# Editing a minibinder against a Mesorhizobium DUF982 protein

The target is a DUF982 domain-containing protein from an unclassified Mesorhizobium.

Target sequence: MTKKSFGRPVPILVGLGFPRHVENIWQAYDVLNEWPSRGPAHKAAFDACRAGLADEVDAETVRAAFEAFARKAGILAHDVAAEIPGRHQSHCGSRRRLKCPAGHVTC

Starting binder sequence: SKLSKREALDIIEKALAKNRKRFQKEERRFQKLAKKSGDKAAVRRAFRKSYRRHRRQSRKIRDKVFKALQ

The predicted pose of the binder on its target:
Amino acid sequence: MTKKSFGRPVPILVGLGFPRHVENIWQAYDVLNEWPSRGPAHKAAFDACRAGLADEVDAETVRAAFEAFARKAGILAHDVAAEIPGRHQSHCGSRRRLKCPAGHVTC
Amino acid sequence: SKLSKREALDIIEKALAKNRKRFQKEERRFQKLAKKSGDKAAVRRAFRKSYRRHRRQSRKIRDKVFKALQ
Repeated sequence: MTKKSFGRPVPILVGLGFPRHVENIWQAYDVLNEWPSRGPAHKAAFDACRAGLADEVDAETVRAAFEAFARKAGILAHDVAAEIPGRHQSHCGSRRRLKCPAGHVTC
Repeated sequence: SKLSKREALDIIEKALAKNRKRFQKEERRFQKLAKKSGDKAAVRRAFRKSYRRHRRQSRKIRDKVFKALQ
């Protein structure tokens, strides 16, 4: 019944911006196993997941490593949401319309 | 004799490899489709359905292998 749960989920964006709440080590393992790139943060998080599933480290140690990976990969949903509000659309000038005809906007 | 937890994880990882590779190819197809599509929201919805199915398939594989190793 115990699934090696995190104290708090790690909310991430996967695929084409699809939100996912990562709640335990197995879910983190699945995300990392499927991830297309394998940099140092990925290795650290994947090794932590394996260690956690082998009962060598606690779930919070794994959560920290997974969160660090998600932050480096730019997929941590909280940082994206905070970045968007923290990058508040400056009310500079009076129109937001860039040179985008027919409803085009700059991303 | 009983396998170590690390050895069981190695077996599970190998059992997931084909499903992972299939999904990685599918994800790349969806990414390309999203770039070409005039209806990006529809592509995202179709991808989300595919992604949820893949997660279910991966969990079933893990659970089956884990039971077989008990």

Every structure and binding outcome here is predicted, and none is measured.

## Along the two binder helices

Trial 1 makes the binder edits F30N and S58D, and the predicted binding outlook is strongly negative. Binder F30 originally grazes target L16, and binder S58 grazes target E34. The variant cannot be placed reliably on the target. An aspartate beside that glutamate may be repelled, but losing the phenylalanine could also matter.

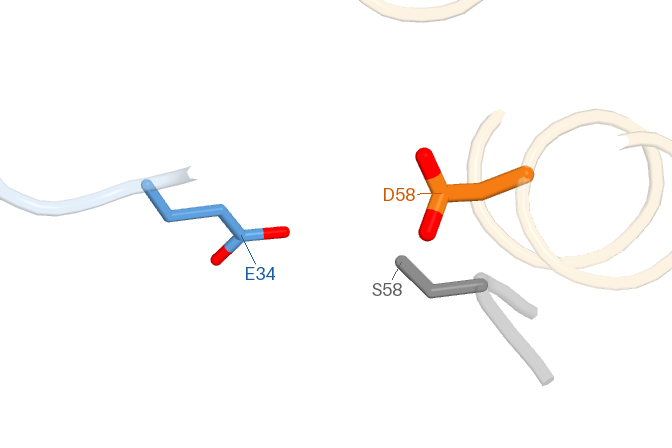
Binder edit S58D, with the old side chain in gray, the new one in orange and target E34 in blue. The close-ups each come from a single predicted structure, whose polar contacts are dashed; the text counts only contacts that most of the models share.

Trial 2, R44Q, is expected to leave the binder about as potent as the parent sequence, meaning the best design so far. Both side chains lie against target L16 and hydrogen-bond to its backbone, so the positive charge seems dispensable.

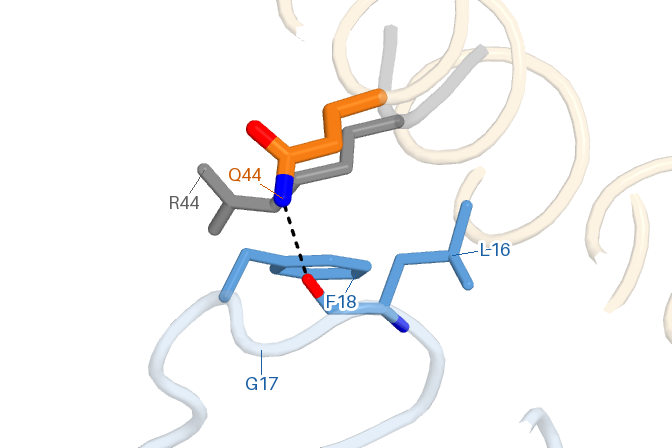
Binder edit R44Q with target L16, G17 and F18.

With E13Q and F47Y in trial 3, predicted affinity is neither gained nor lost. Binder Q13 gives up the salt bridge to target R50 and the packing against target Y29, but still hydrogen-bonds to that tyrosine and reaches target F46. Binder Y47 covers target G15 and L16 as the phenylalanine does.

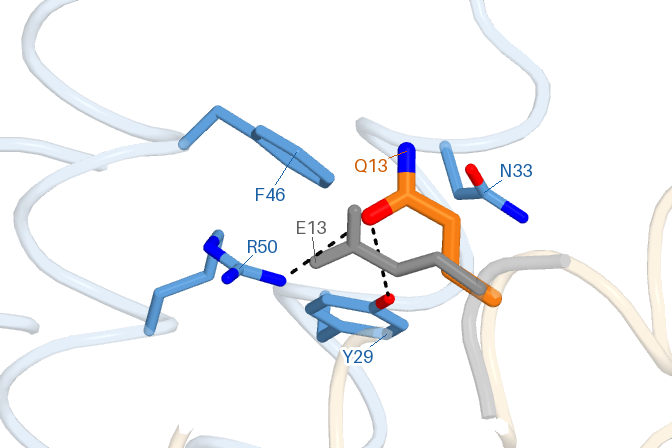
Binder edit E13Q with target Y29, N33, F46 and R50.

For R55Q in trial 4, the computed outlook is neutral. Glutamine stays against target R20 while removing a positive charge from beside it. That looks helpful on paper, but the repulsion apparently costs little.

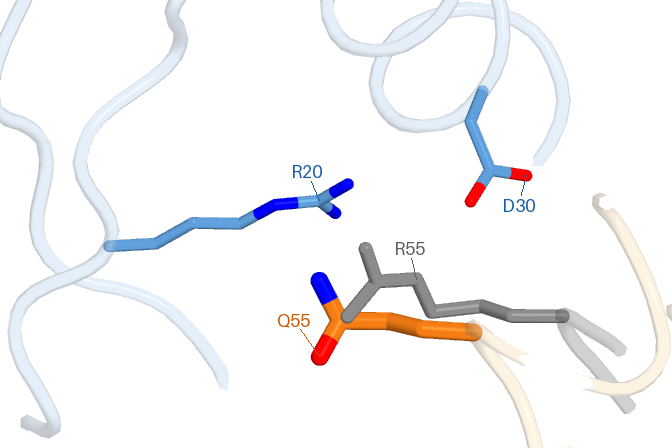
Binder edit R55Q with target R20 and D30.

## The target's aromatic side chains

Trial 5, I12M, is predicted to make the binder less potent than the parent sequence. Isoleucine only brushes target W26, whereas methionine settles against it. The added contact does not explain the loss.

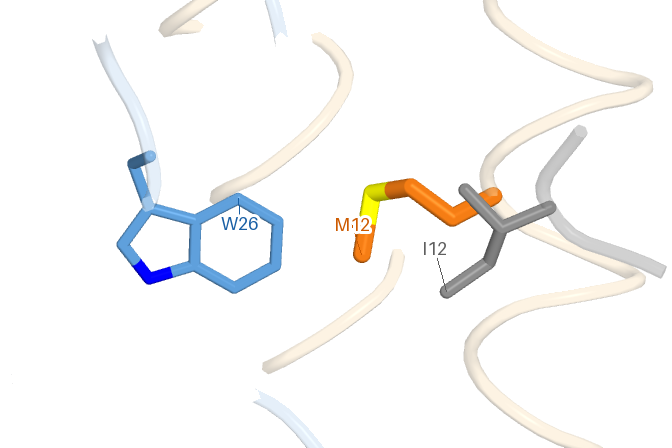
Binder edit I12M with target W26.

As a result of E13D and S58K in trial 6, modelled affinity falls. Binder D13 keeps the hydrogen bond to target Y29 and the salt bridge to target R50, but loses the packing against target Y29 and F46. Binder K58 gains salt bridges to target D30 and E34, while binder H54 stops packing against the latter. Lost aromatic contact may outweigh the new charge pairs, though neither edit is isolated.

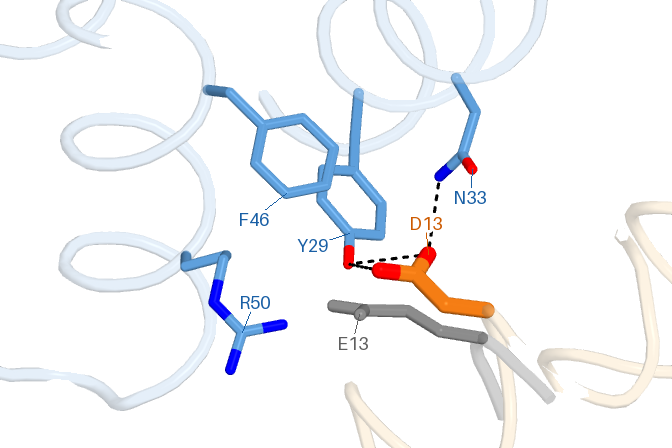
Binder edit E13D with target Y29, N33, F46 and R50.

Trial 7 pairs E13D with R55Y, and the predicted outlook is negative. Binder Y55 leaves target R20 for target D30 and E34, hydrogen-bonding to the D30 backbone. Binder D13 retains only a glancing contact with target Y29. The shortened side chain is the common suspect in this trial and the previous one.

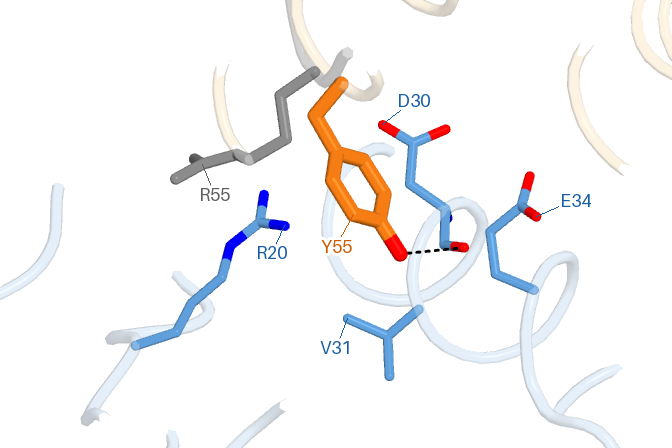
Binder edit R55Y with target R20, D30, V31 and E34.

Trial 8 makes E13V alone, which is expected to render the binder far less potent. Valine still meets target Y29, but cannot hydrogen-bond to it and reaches neither target F46 nor R50. Binder H54 also loses its packing against target E34. Together with the glutamine and aspartate variants, this suggests that position 13 needs length and a polar tip more than charge.

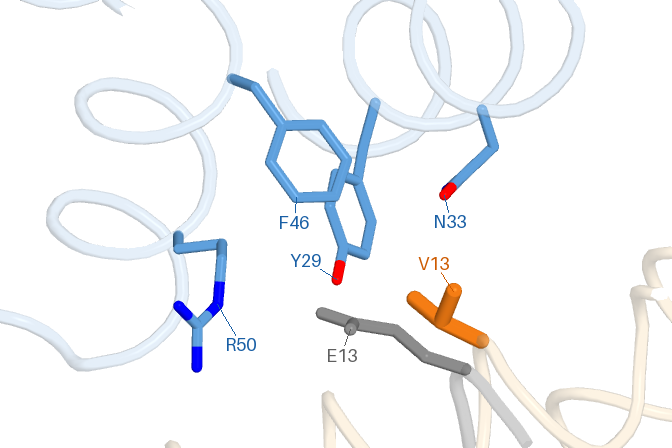
Binder edit E13V with target Y29, N33, F46 and R50.

With F47L and R48E in trial 9, predicted affinity drops. Binder L47 keeps target L16 but trades target G15 for F18, which binder residue 48 touches before and after. Packing also disappears between binder R44 and target L16, and between binder Y51 and target R20. A flat ring at 47 may cover the glycine better, although the charge reversal could contribute.

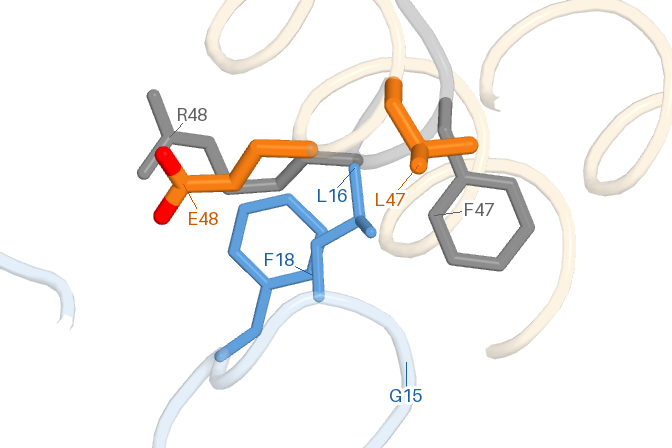
Binder edits F47L and R48E with target G15, L16 and F18.

## From target R50 across to F18

Trial 10 introduces R6Y, and the predicted outlook is positive. Binder R6 forms a salt bridge with target E56 but sits against the positive target R50. Tyrosine keeps the R50 contact, hydrogen-bonds to E56, and packs against target A54 and E56, so it plausibly fills the site without the repulsion. Elsewhere, binder L9 shifts from target W26 to Y29, and binder H54 loses packing with target E34. This variant replaces the starting design as the parent sequence.

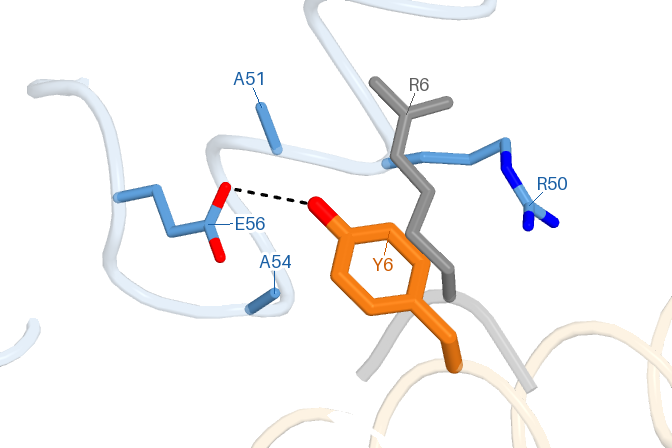
Binder edit R6Y, with the old binder superposed on the new pose, beside target R50, A51, A54 and E56.

Trial 11 combines E13P, R52E and R62H, which are predicted to leave the binder far less potent. In the parent sequence, binder E13 engages target Y29, F46 and R50, binder R62 engages target W26 and D30, and binder R52 has no consistent partner. No dependable complex emerges for the variant. Proline within a helix is an obvious hazard, but the edits cannot be separated.

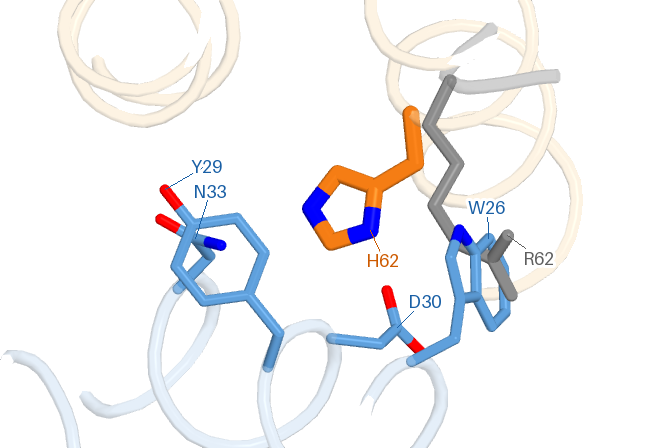
Binder edit R62H with target W26, Y29, D30 and N33.

After R48L in trial 12, computed affinity is essentially unchanged. Leucine rests on target F18 as arginine does, suggesting that the ring mainly needs a hydrocarbon neighbour. The edit is not kept at this step.

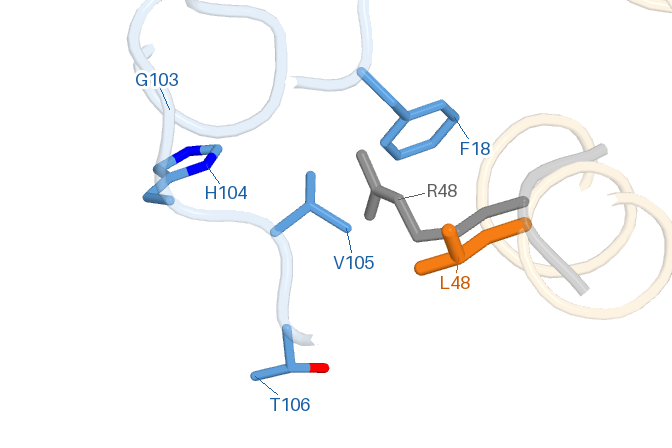
Binder edit R48L with target F18 and G103 through T106.

## Target D30 to R38 and the G15 loop

Trial 13 brings together L16Y, E27L and R48L, and the modelled outlook is positive. Binder Y16 keeps the leucine's contact with target N33 and adds packing and a hydrogen bond to target D30. Binder L27 lies against target G15, which the glutamate only skims, and binder L48 stays on target F18. Binder F23 also comes to rest on target E34. Since R48L alone is neutral, the gain probably involves one or both of the other edits. All three enter the parent sequence.

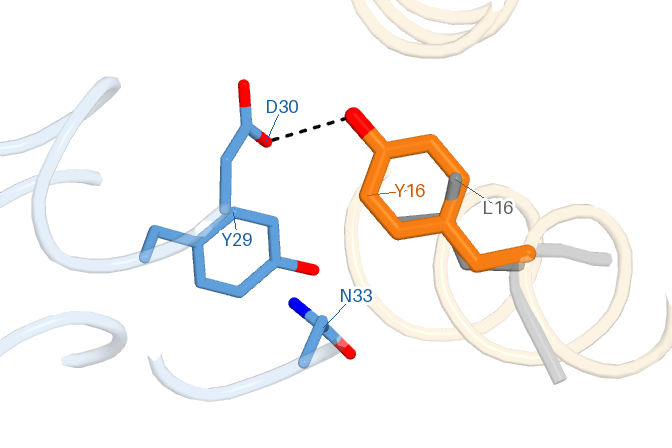
Binder edit L16Y with target Y29, D30 and N33.

Trial 14, with K5E, Y6F and R20E, is expected to make the binder far less potent. Its placement is too uncertain to read, so only the old contacts offer clues. K5E puts an acid where lysine pairs with target D55, and Y6F removes the hydroxyl available to target E56. R20E could relieve repulsion from target R38, but puts another acid near target E34. Any of these may contribute.

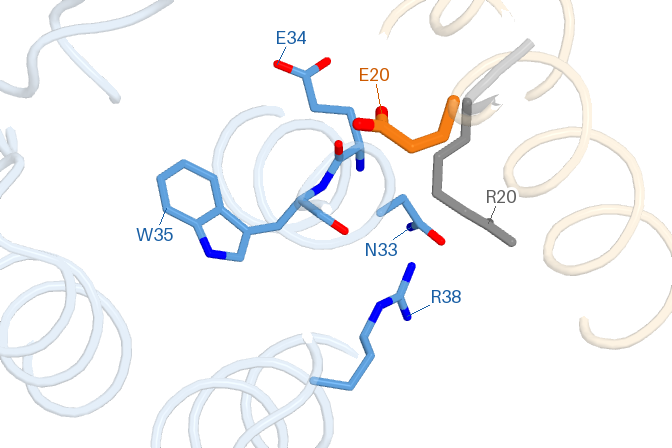
Binder edit R20E, with the variant superposed on the earlier pose, beside target N33, E34, W35 and R38.

As a result of Q24L and S58Q in trial 15, predicted affinity rises. Binder L24 gives up a hydrogen bond to the target E34 backbone but stays against target P36, a natural partner for a nonpolar side chain. Binder Q58 packs against target D30 and bonds to its backbone, where serine hardly reaches. Binder R20 also gains hydrogen bonds to the backbone of target N33 and W35. Either edit could be responsible, and both are carried forward.

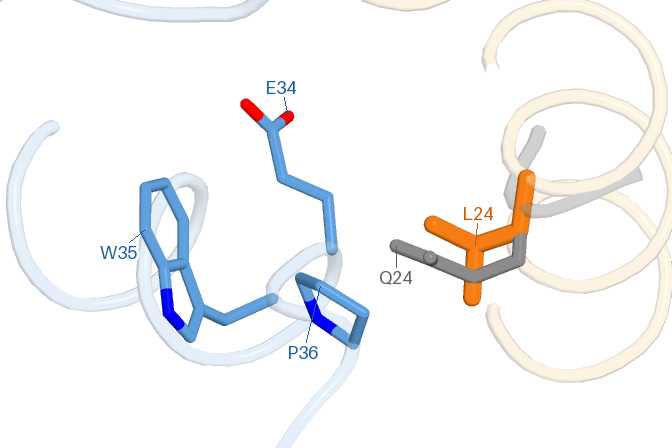
Binder edit Q24L with target E34, W35 and P36.

## The rim around target L16

For A34Y and R44A in trial 16, the predicted outlook is neutral. Binder Y34 makes fuller contact with target L16 than alanine does, while binder A44 loses the backbone hydrogen bond and most of the contact with that same residue. The effects might cancel, or both might be small.

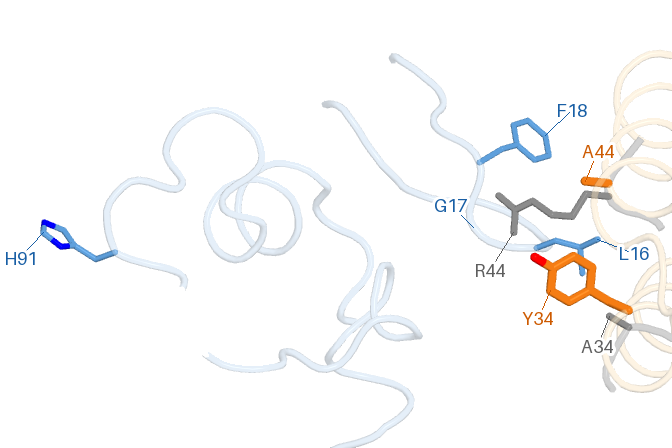
Binder edits R44A and A34Y with target L16, G17, F18 and H91.

Trial 17 isolates A34Y, which is predicted to leave potency level with the parent sequence. Tyrosine again covers target L16, but binder Q31 loses its contact there, so one interaction may simply replace another.

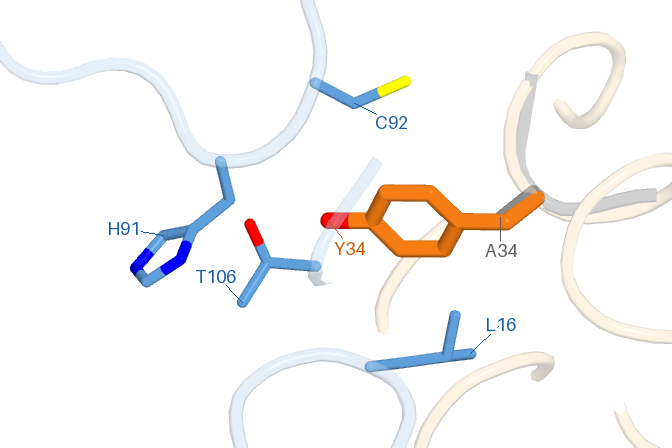
Binder edit A34Y, with the old binder superposed on the new pose, beside target L16, H91, C92 and T106.

With A17E and R44A in trial 18, modelled affinity is neither gained nor lost. Binder residue 17 has no lasting target contact in either form. Binder A44 gives up target L16 and touches target F18, as binder F47 now does. As in trial 16, the arginine's hydrogen bond appears expendable, and the parent sequence stands.

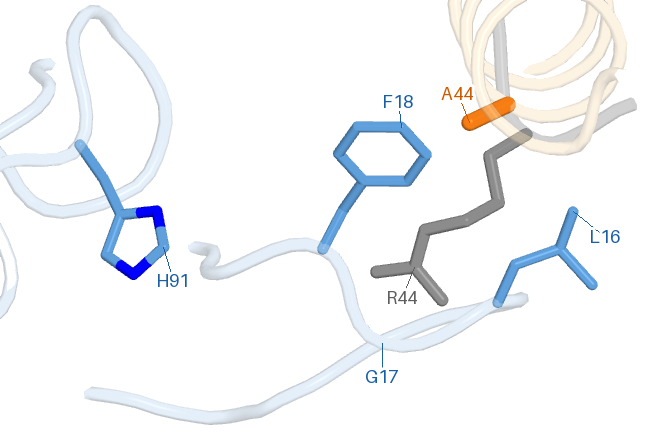
Binder edit R44A with target L16, G17, F18 and H91.

## What the target wants from a binder

The best design comes from trial 15. It carries R6Y, L16Y, Q24L, E27L, R48L and S58Q, and is predicted to bind far better than the start, with a confidently modelled interface.

Final binder sequence: SKLSKYEALDIIEKAYAKNRKRFLKELRRFQKLAKKSGDKAAVRRAFLKSYRRHRRQQRKIRDKVFKALQ

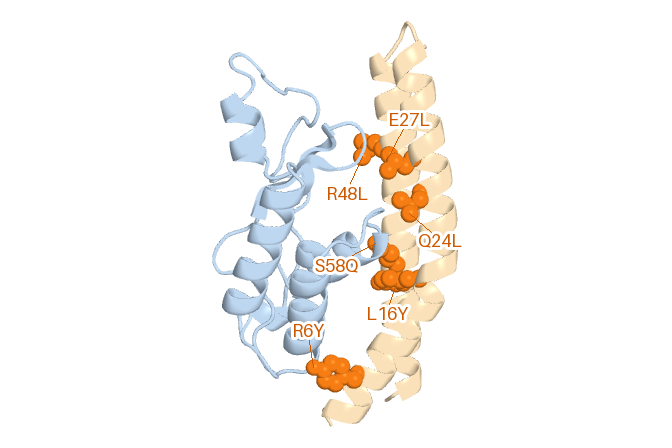
The final complex, with the target in pale blue, the binder in pale orange and side chains that differ from the start as orange spheres.

The predictions most clearly favor tyrosine over arginine at binder position 6, beside target R50 and E56, and a long polar side chain at 13 that reaches target Y29 and F46. Glutamate serves there, and glutamine appears tolerated. On the evidence of grouped edits, they also favor tyrosine at 16 and glutamine at 58 to hydrogen-bond with target D30, leucines at 24 and 27 against target P36 and G15, and an aromatic ring at 47 over target G15 and L16.

The best design retains salt bridges from binder K5, D10 and R62 to target D55, R50 and D30, respectively, along with contacts from binder L9, R20, Y51 and H54, though none of these is tested alone. Binder positions 34, 44, 48 and 55 each accept a substitution with little predicted effect.

The predictions disfavor short or nonpolar residues at binder position 13 and methionine at 12. Less certainly, they argue against proline in the first helix and new acids facing target E34 or D55. Extra contact alone is a poor guide, since the favored designs match side-chain reach and chemistry to the local surface.